Mutational analysis of a nanobody modelled against a winged helix-turn-helix regulator

Target, a winged helix-turn-helix transcriptional regulator from Campylobacterales (possibly a single domain of it): MEKLVQTAKILSDINRVKILGLMQREKELCVCEICDTLKLSQPLVSRHLKQMREADLVETSQSGKWVIYKLKPNNTIDCFLKELQKSIQELPQIISCQKI

Starting nanobody (VHH): QVQLQESGGGLVQPGGSLRLSCTASESISSIASVGWYRQISGKERELVARIYIRYDATDYSDSVKGRFTITRDNTKNTVYLQMNSLKRGDTAVYYCNALVRLRGGSKDIWGQGTQVTVSS

Here is the predicted structure of the unmutated complex.
């Protein structure tokens, strides 16, 4: 019961839902790709990703200074992801991080 | 679309070295990441190493850190896995994987695999 409520709280934020949709569509993303694509600040995106990781919705792998995020298999949100799939093409195309 | 060809597998003694190659049918600079996975007989396929092309960043499983090195050569559209200090536990079929960003989403592309056998 409590885990279900935690998951529902994570899914109640439009930016976290957009991040989920990008991850569903693109499979692997780094923080900078999410920031550039959604036009969100890195501190905000990092906070969202931390909350999503703590709720077992995403997993990470570290590559030097880069943290790569993927969807973690999670039966609790399967129906939500099927519904989200209908609109993931409305999300922006991935903007590759430009060299500074 | 993108196709991957692995090569460089073979038989080697413990402590020996091999270099695996994965050549893409298209420029690897347009691919998000390339990874090497392995399947030990009777087990599930597991990540060995991955290189994120745009960021030139690498990721290694703990079991191969310090022994294996993933690199790339954009001019040959090839990613390499240098495997040093090989152990009998490294015996597996090694697969190349590319994550390709396409219109409508990204797709995993797999090679057919190359056998690595570490035996005395």
């Amino acid at each position: 019961m409590e885990k279900l409520v935690q998951t529902a709280k994570i899914l109640s934020d439009i930016n976290r839902v957009k991040i989920l949709g990008l991850m569903q569509r693109e499979k692997e993303l780094c923080v900078c790709e999410i920031c550039d694509t959604l036009k969100l600040s890195q501190p905000l995106v990092s906070r969202h990703l931390k909350q999503m990781r703590e709720a077992d919705l995403v997993e990470t792998s570290q590559s030097g200074k880069w943290v790569i995020y993927k969807l973690k298999p999670n039966n609790t949100i399967d129906c939500f992801l099927k519904e989200l799939q209908k609109s993931i093409q409305e999300l922006p195309q991935i903007i590759s991080c430009q060299k500074i | 679309q993108v196709q991957l060809q692995e090569s460089g597998g073979g038989l080697v003694q413990p402590g020996g070295s091999l270099r695996l190659s994965c050549t893409a049918s298209e420029s690897i600079s347009s691919i998000a990441s390339v990874g090497w996975y392995r399947q030990i007989s009777g087990k599930e396929r597991e990540l060995v190493a991955r290189i994120y092309i745009r960021y030139d960043a690498t990721d290694y499983s703990d079991s191969v850190k310090g022994r294996f090195t993933i690199t790339r050569d954009n001019t040959k559209n090839t990613v390499y896995l240098q495997m040093n200090s090989l152990k009998r536990g490294d015996t597996a079929v090694y697969y190349c994987n590319a994550l390709v960003r396409l219109r409508g989403g990204s797709k995993d592309i797999w090679g057919q695999g190359t056998q690595v056998t570490v035996s005395s």

The site took in the target stretch from Arg25 to Glu33, rich in charged residues, a strand region bearing Ser63, Trp66 and Ile68, and residues from Gln89 onward. The nanobody approached it with CDR2 and CDR3. Numbering is sequential along each chain and follows no antibody scheme. All structures and effects on binding described here were computed, and none was measured. Each step mutated the working design, the highest-ranked sequence up to that point, and was compared with it.

The first step, Y55L in CDR2, was predicted to be beneficial. Tyr55 had lain against target Cys30, Glu33, Trp66 and Cys97 and hydrogen-bonded to Glu33. Leucine kept only the contacts with Trp66 and Cys97, and a hydrogen bond from nanobody Arg54 to target Ser96 also disappeared. A gain despite these losses suggested that a compact nonpolar side chain suited this largely hydrophobic patch better than a bulky ring with a polar tip. Y55L was carried forward.

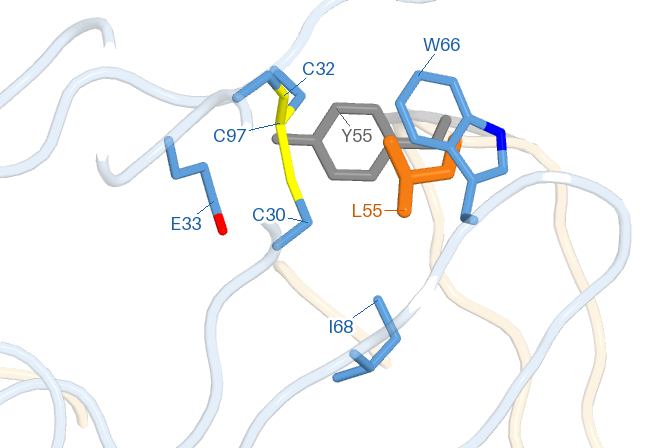
Y55L near target Cys30, Glu33, Trp66 and Cys97, with the old side chain gray, the new one orange and target residues blue. Dashes in these pictures mark polar contacts in a single prediction; the description keeps to bonds found in a majority of the models.

The CDR2 pair Y52N/L55F was predicted to bind more weakly. Tyr52 had rested on target Glu28, Ser63 and Ile68, whereas the shorter asparagine made no lasting contact. Phe55 touched target Cys30 as well as Trp66 and Cys97. Lost reach at position 52 was a plausible cause, but the return of a ring at position 55 could also have contributed. Neither mutation was kept.

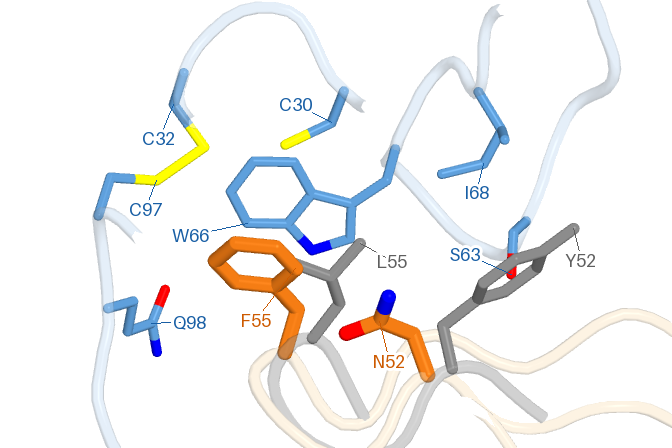
Y52N/L55F with target Cys30, Ser63, Trp66, Ile68 and Cys97.

K107E, in CDR3, was predicted to be neutral. Lysine and glutamate alike only grazed target Lys27. The reversal might have been expected to attract that positive residue, but the side chain was apparently too peripheral for its charge to matter. Lys107 stayed.

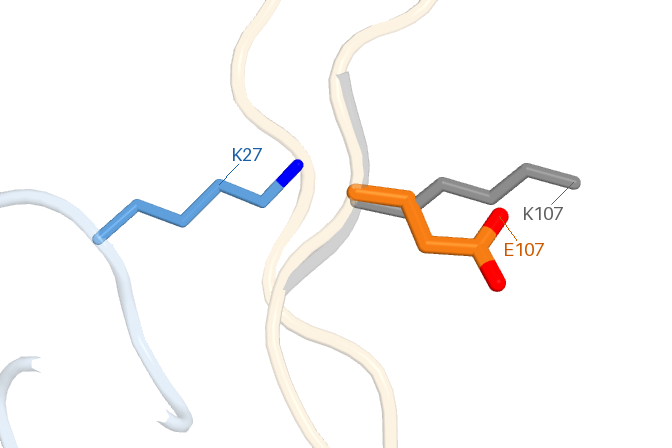
K107E beside target Lys27.

R101T, also in CDR3, ranked far lower. Arg101 had formed salt bridges with target Glu26 and Glu33, hydrogen-bonded to the backbone of Glu26 and Glu28, and leaned on Ile94. With threonine, the nanobody could not be placed reliably on the target. A short, uncharged side chain could offer neither the reach nor the hydrogen-bond donors of arginine, which therefore appeared to anchor the loop in this acidic patch and was retained.

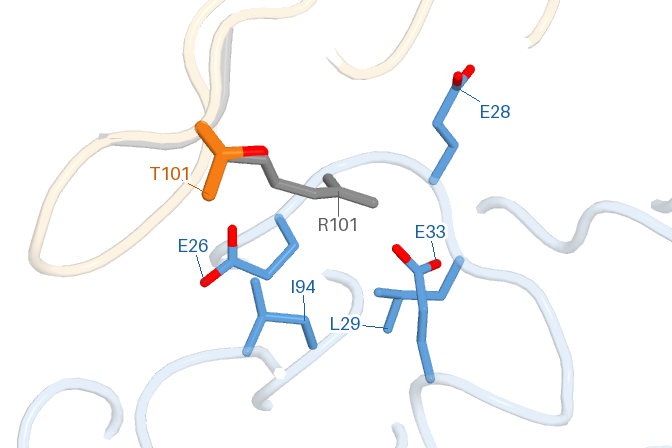
R101T laid onto the working design's pose, with target Glu26, Glu28, Glu33 and Ile94.

Y52R was predicted to boost binding. Arginine preserved the tyrosine's contacts with target Ser63 and Ile68, while adding a salt bridge to Glu28 and a hydrogen bond to Ser63. Its neighbours adjusted: the Leu55 backbone now bonded to target Trp66 and Asp59 to target Ser63, while hydrogen bonds from nanobody Ser33 to Glu28 and from the Thr58 backbone to Ser63 were lost. Arginine seemed to fit because its long stem could cover Ile68 while its charged tip met the carboxylate. Y52R joined Y55L in the working design.

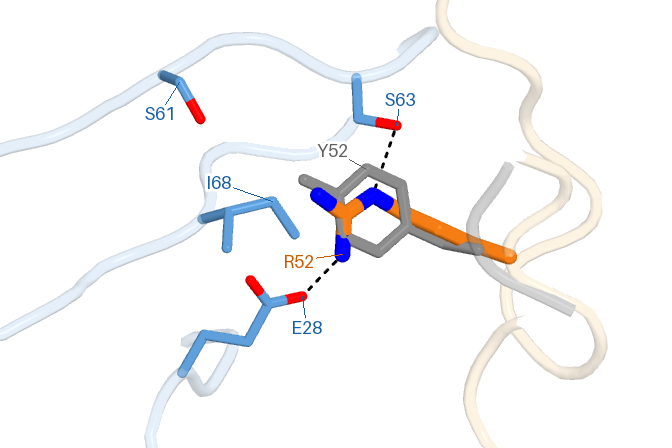
Y52R among target Glu28, Ser63 and Ile68.

R52G/L102F was predicted to diminish binding sharply, and the variant had no dependable modelled position on the target. Glycine removed the side chain that had engaged target Glu28, Ser63 and Ile68, whereas Leu102 in CDR3 had merely brushed target Gln93. The loss of Arg52 was thus the likelier cause, although the phenylalanine was not tested alone. The pair was discarded.

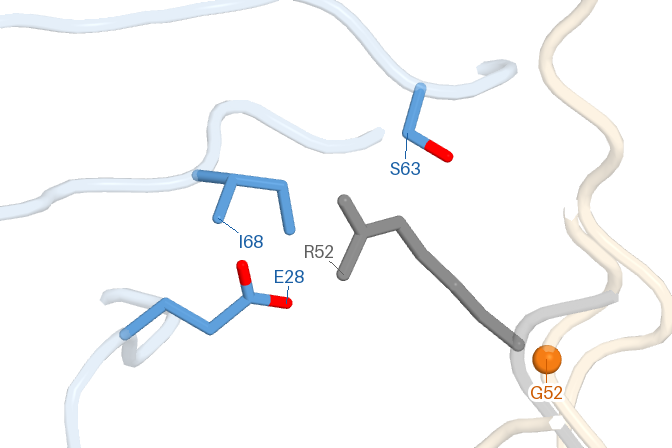
R52G laid onto the working design's pose, with target Glu28, Ser63 and Ile68.

L55R was predicted to bind much more weakly. Leu55 had sat against target Trp66 and bonded to it through the backbone. Arginine still touched Trp66, reached Cys30 and formed a salt bridge with Glu33, but the backbone bond vanished, as did the contact of nanobody Ala57 with target Ser63. As with the original tyrosine, a polar link to Glu33 brought no net advantage, perhaps because the longer side chain unsettled CDR2 against the target strand. Leucine remained.

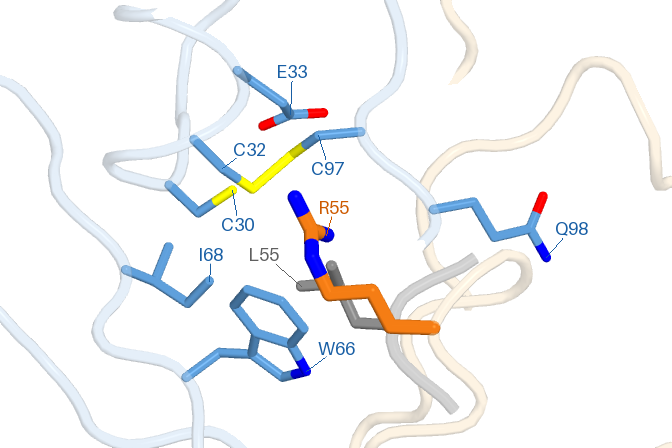
L55R with target Cys30, Glu33, Trp66 and Cys97.

R103Q, in CDR3, ranked about level with the working design. Arg103 had only skimmed target Gln93, and glutamine made similarly faint contact with Gln89 and Gln93. Nanobody Ala57 again lost touch with target Ser63, so that loss alone was unlikely to explain the preceding result. The charge at position 103 seemed to contribute little, and the mutation was not adopted.

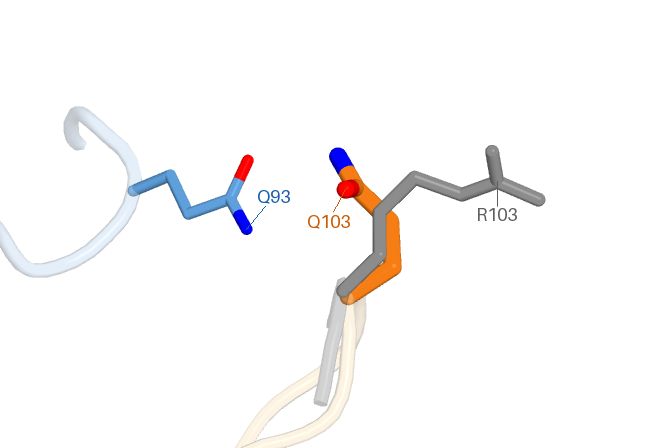
R103Q next to target Gln93.

S30Y/R101L was predicted to be strongly deleterious, and no trustworthy arrangement of the complex emerged. Ser30, in CDR1, had made no persistent target contact. Leucine at position 101 could not reproduce the arginine's salt bridge to target Glu33 or its hydrogen bonds to the backbone of Glu26 and Glu28. Given the result with threonine, this probably sufficed to explain the decline, though an effect of Tyr30 could not be excluded. Both mutations were dropped.

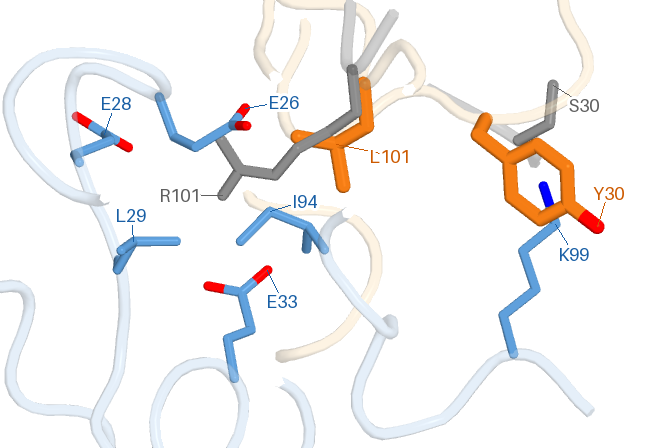
S30Y/R101L laid onto the working design's pose, with target Glu26, Glu28, Glu33 and Ile94.

The CDR3 pair G104P/S106K ranked lower. Proline, which has no amide hydrogen, rested on target Arg25 and lacked the backbone bond that Gly104 had made to Gln89. Lys106 kept the backbone pairing with Arg25 and still lay against Glu26, but exchanged the serine's hydrogen bonds to Glu26 for one to the Glu28 backbone. Although the backbone of nanobody Gly105 gained a bond to Glu26, Arg101 lost its salt bridge to Glu33 and its bonds to the target backbone. Together the mutations appeared to dislodge that anchor, and they were set aside.

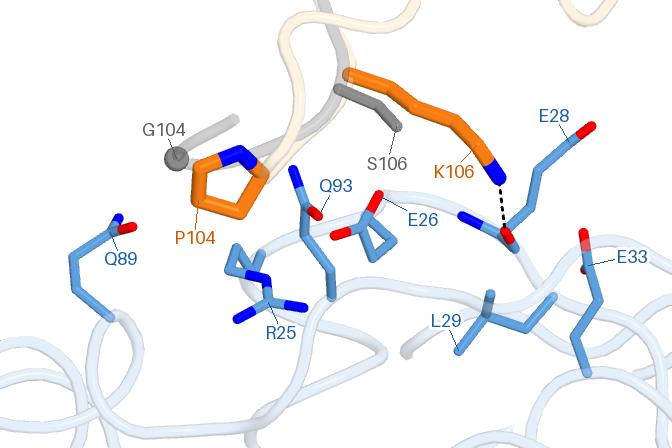
G104P/S106K with target Arg25, Glu26, Glu28 and Gln89.

V34I/D108Y was predicted to bind more tightly. In CDR3, Asp108 had formed a salt bridge with target Lys27, whereas tyrosine lay across Lys27 and Glu28 and hydrogen-bonded to Glu28. Nanobody Arg52 meanwhile ceased to press against target Ser63, though it kept its hydrogen bond. Position 34, in CDR1, had no stable target contact as either valine or isoleucine. Covering the stems of charged side chains with a ring may have been worth more than the ion pair, but an indirect contribution from Ile34 remained possible. Both mutations entered the working design.

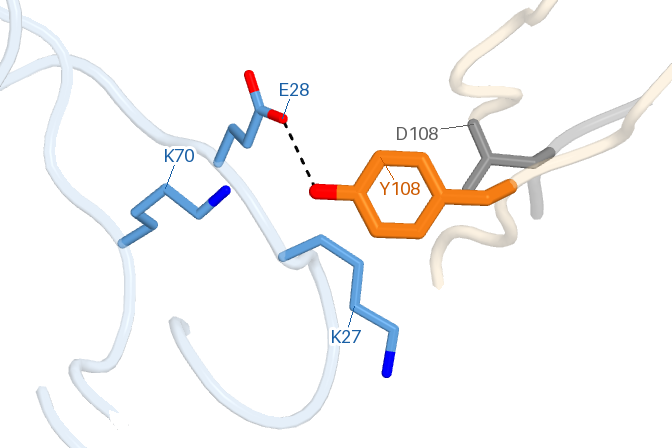
D108Y with target Lys27, Glu28 and Lys70.

D59E/G104Q left predicted binding essentially unchanged. In CDR2, glutamate touched and hydrogen-bonded to target Ser63 just as aspartate had, and Gln104 preserved the backbone bond to target Gln89. The former position apparently tolerated a longer acid, and the latter did not strictly need glycine, as might be expected for a main-chain contact. The working design stayed as it was.

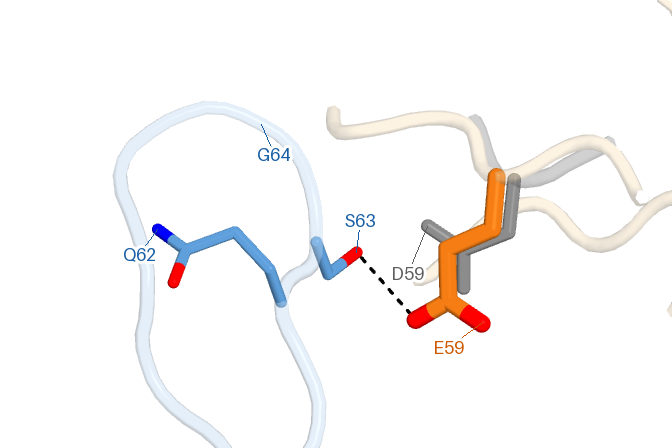
D59E beside target Gln62, Ser63 and Gly64.

L99R, in CDR3, was predicted to be markedly deleterious. Leu99 had nestled against target Lys27 and Glu28. Arginine kept the Glu28 contact and bonded to the Glu26 backbone, but left Lys27. Nanobody Arg101 lost its own bond to that backbone and Tyr108 no longer rested on Glu28, while new contacts from Arg101 to target Ile94 and from Ser106 to the Glu26 backbone did not compensate. The added arginine may have competed with Arg101 and placed a positive charge too near Lys27. Leu99 was kept.

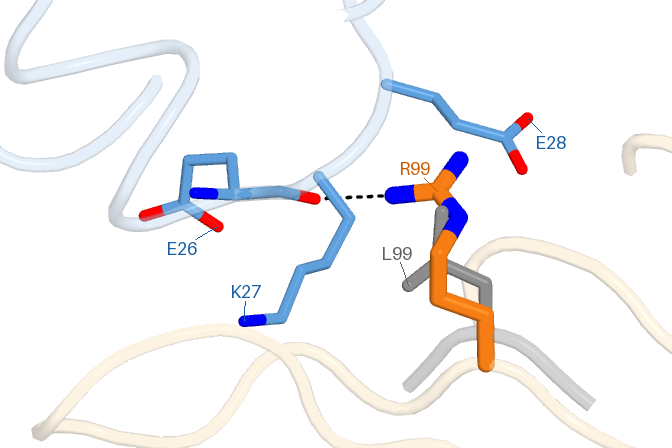
L99R with target Glu26, Lys27 and Glu28.

D59G/R101E ranked far lower, and its placement on the target was uncertain. Glycine removed the side chain that had bonded to target Ser63. Glutamate put a negative charge where Arg101 had paired with target Glu26 and Glu33, presumably turning attraction into repulsion. This agreed with the earlier replacements of Arg101, but left the separate cost of D59G unknown. Neither was retained.

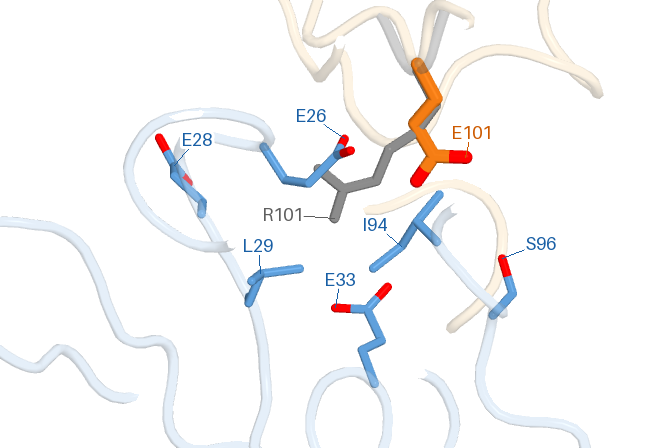
R101E laid onto the working design's pose, with target Glu26, Glu28 and Glu33.

S106V was predicted to diminish binding severely. Ser106 had paired its backbone with that of target Arg25 and had lain against Glu26, hydrogen-bonding to it through both side chain and backbone. The valine variant yielded no reliable model of the complex. Valine lacks the hydroxyl and branches close to the main chain, so it may have both removed a polar contact and hindered the close approach of the backbones. Serine stayed.

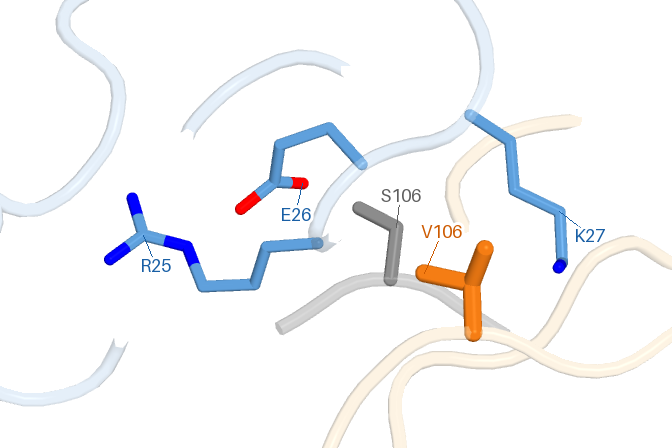
S106V beside target Arg25, Glu26 and Lys27.

L55R, now in the background containing V34I/D108Y, was predicted to bind more weakly, though by a smaller margin than before. Arginine formed a salt bridge with target Glu33 and touched Trp66 and Cys97, but the backbone bond to Trp66 and the contact of nanobody Ala57 with target Ser63 were again lost. The recurrence supported a preference for a compact nonpolar residue here, and leucine was retained.

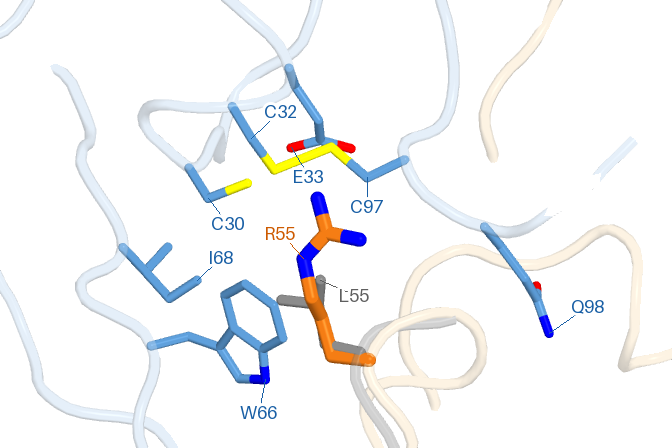
L55R with target Cys30, Glu33, Trp66 and Cys97.

R103N was predicted to be neutral. Asparagine, like the arginine it replaced, made only glancing contact with target Gln89 and Gln93. Together with the glutamine variant, this suggested a position at the rim of the interface that accepted polar side chains of different lengths. It was not carried forward.

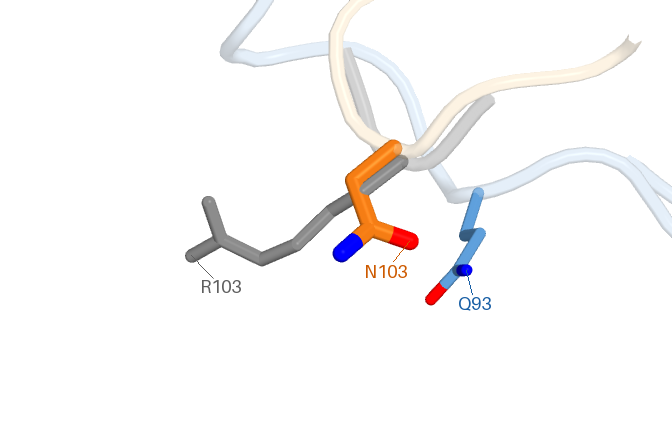
R103N next to target Gln93.

The highest-ranked design overall carried V34I/Y52R/Y55L/D108Y. It was predicted to bind far more tightly than the starting nanobody, and its interface was modelled with confidence.

Final nanobody: QVQLQESGGGLVQPGGSLRLSCTASESISSIASIGWYRQISGKERELVARIRIRLDATDYSDSVKGRFTITRDNTKNTVYLQMNSLKRGDTAVYYCNALVRLRGGSKYIWGQGTQVTVSS

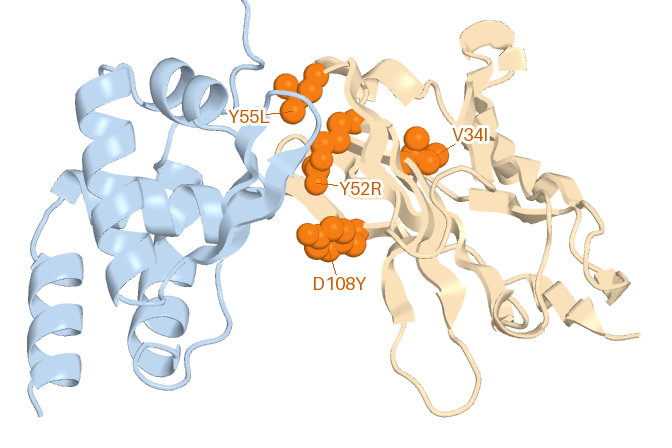
The whole final complex, with the target pale blue, the nanobody pale orange and side chains that differ from the start as orange spheres.

For this target, the predictions favored long, positive side chains placed precisely against its glutamates: nanobody Arg101 between Glu26 and Glu33, also bonding to the backbone, and Arg52 reaching Glu28 and Ser63 over Ile68. They favored leucine at position 55 against target Trp66 and at position 99 against Lys27 and Glu28, and a small hydroxyl-bearing residue at 106, where the backbone paired with target Arg25. Tyrosine at 108, assessed only together with Ile34, was preferred to aspartate. Either acid appeared to serve at position 59 beside target Ser63, and positions 103 and 107 tolerated the polar substitutions tried.

The predictions argued against replacing Arg101 or putting valine at 106 and, on the evidence of paired mutations, against short side chains at 52 or proline at 104 combined with lysine at 106. They also disfavored adding arginine simply because an acidic residue lay nearby: at positions 55 and 99, it made new polar contacts but disturbed existing ones, and modelled binding weakened.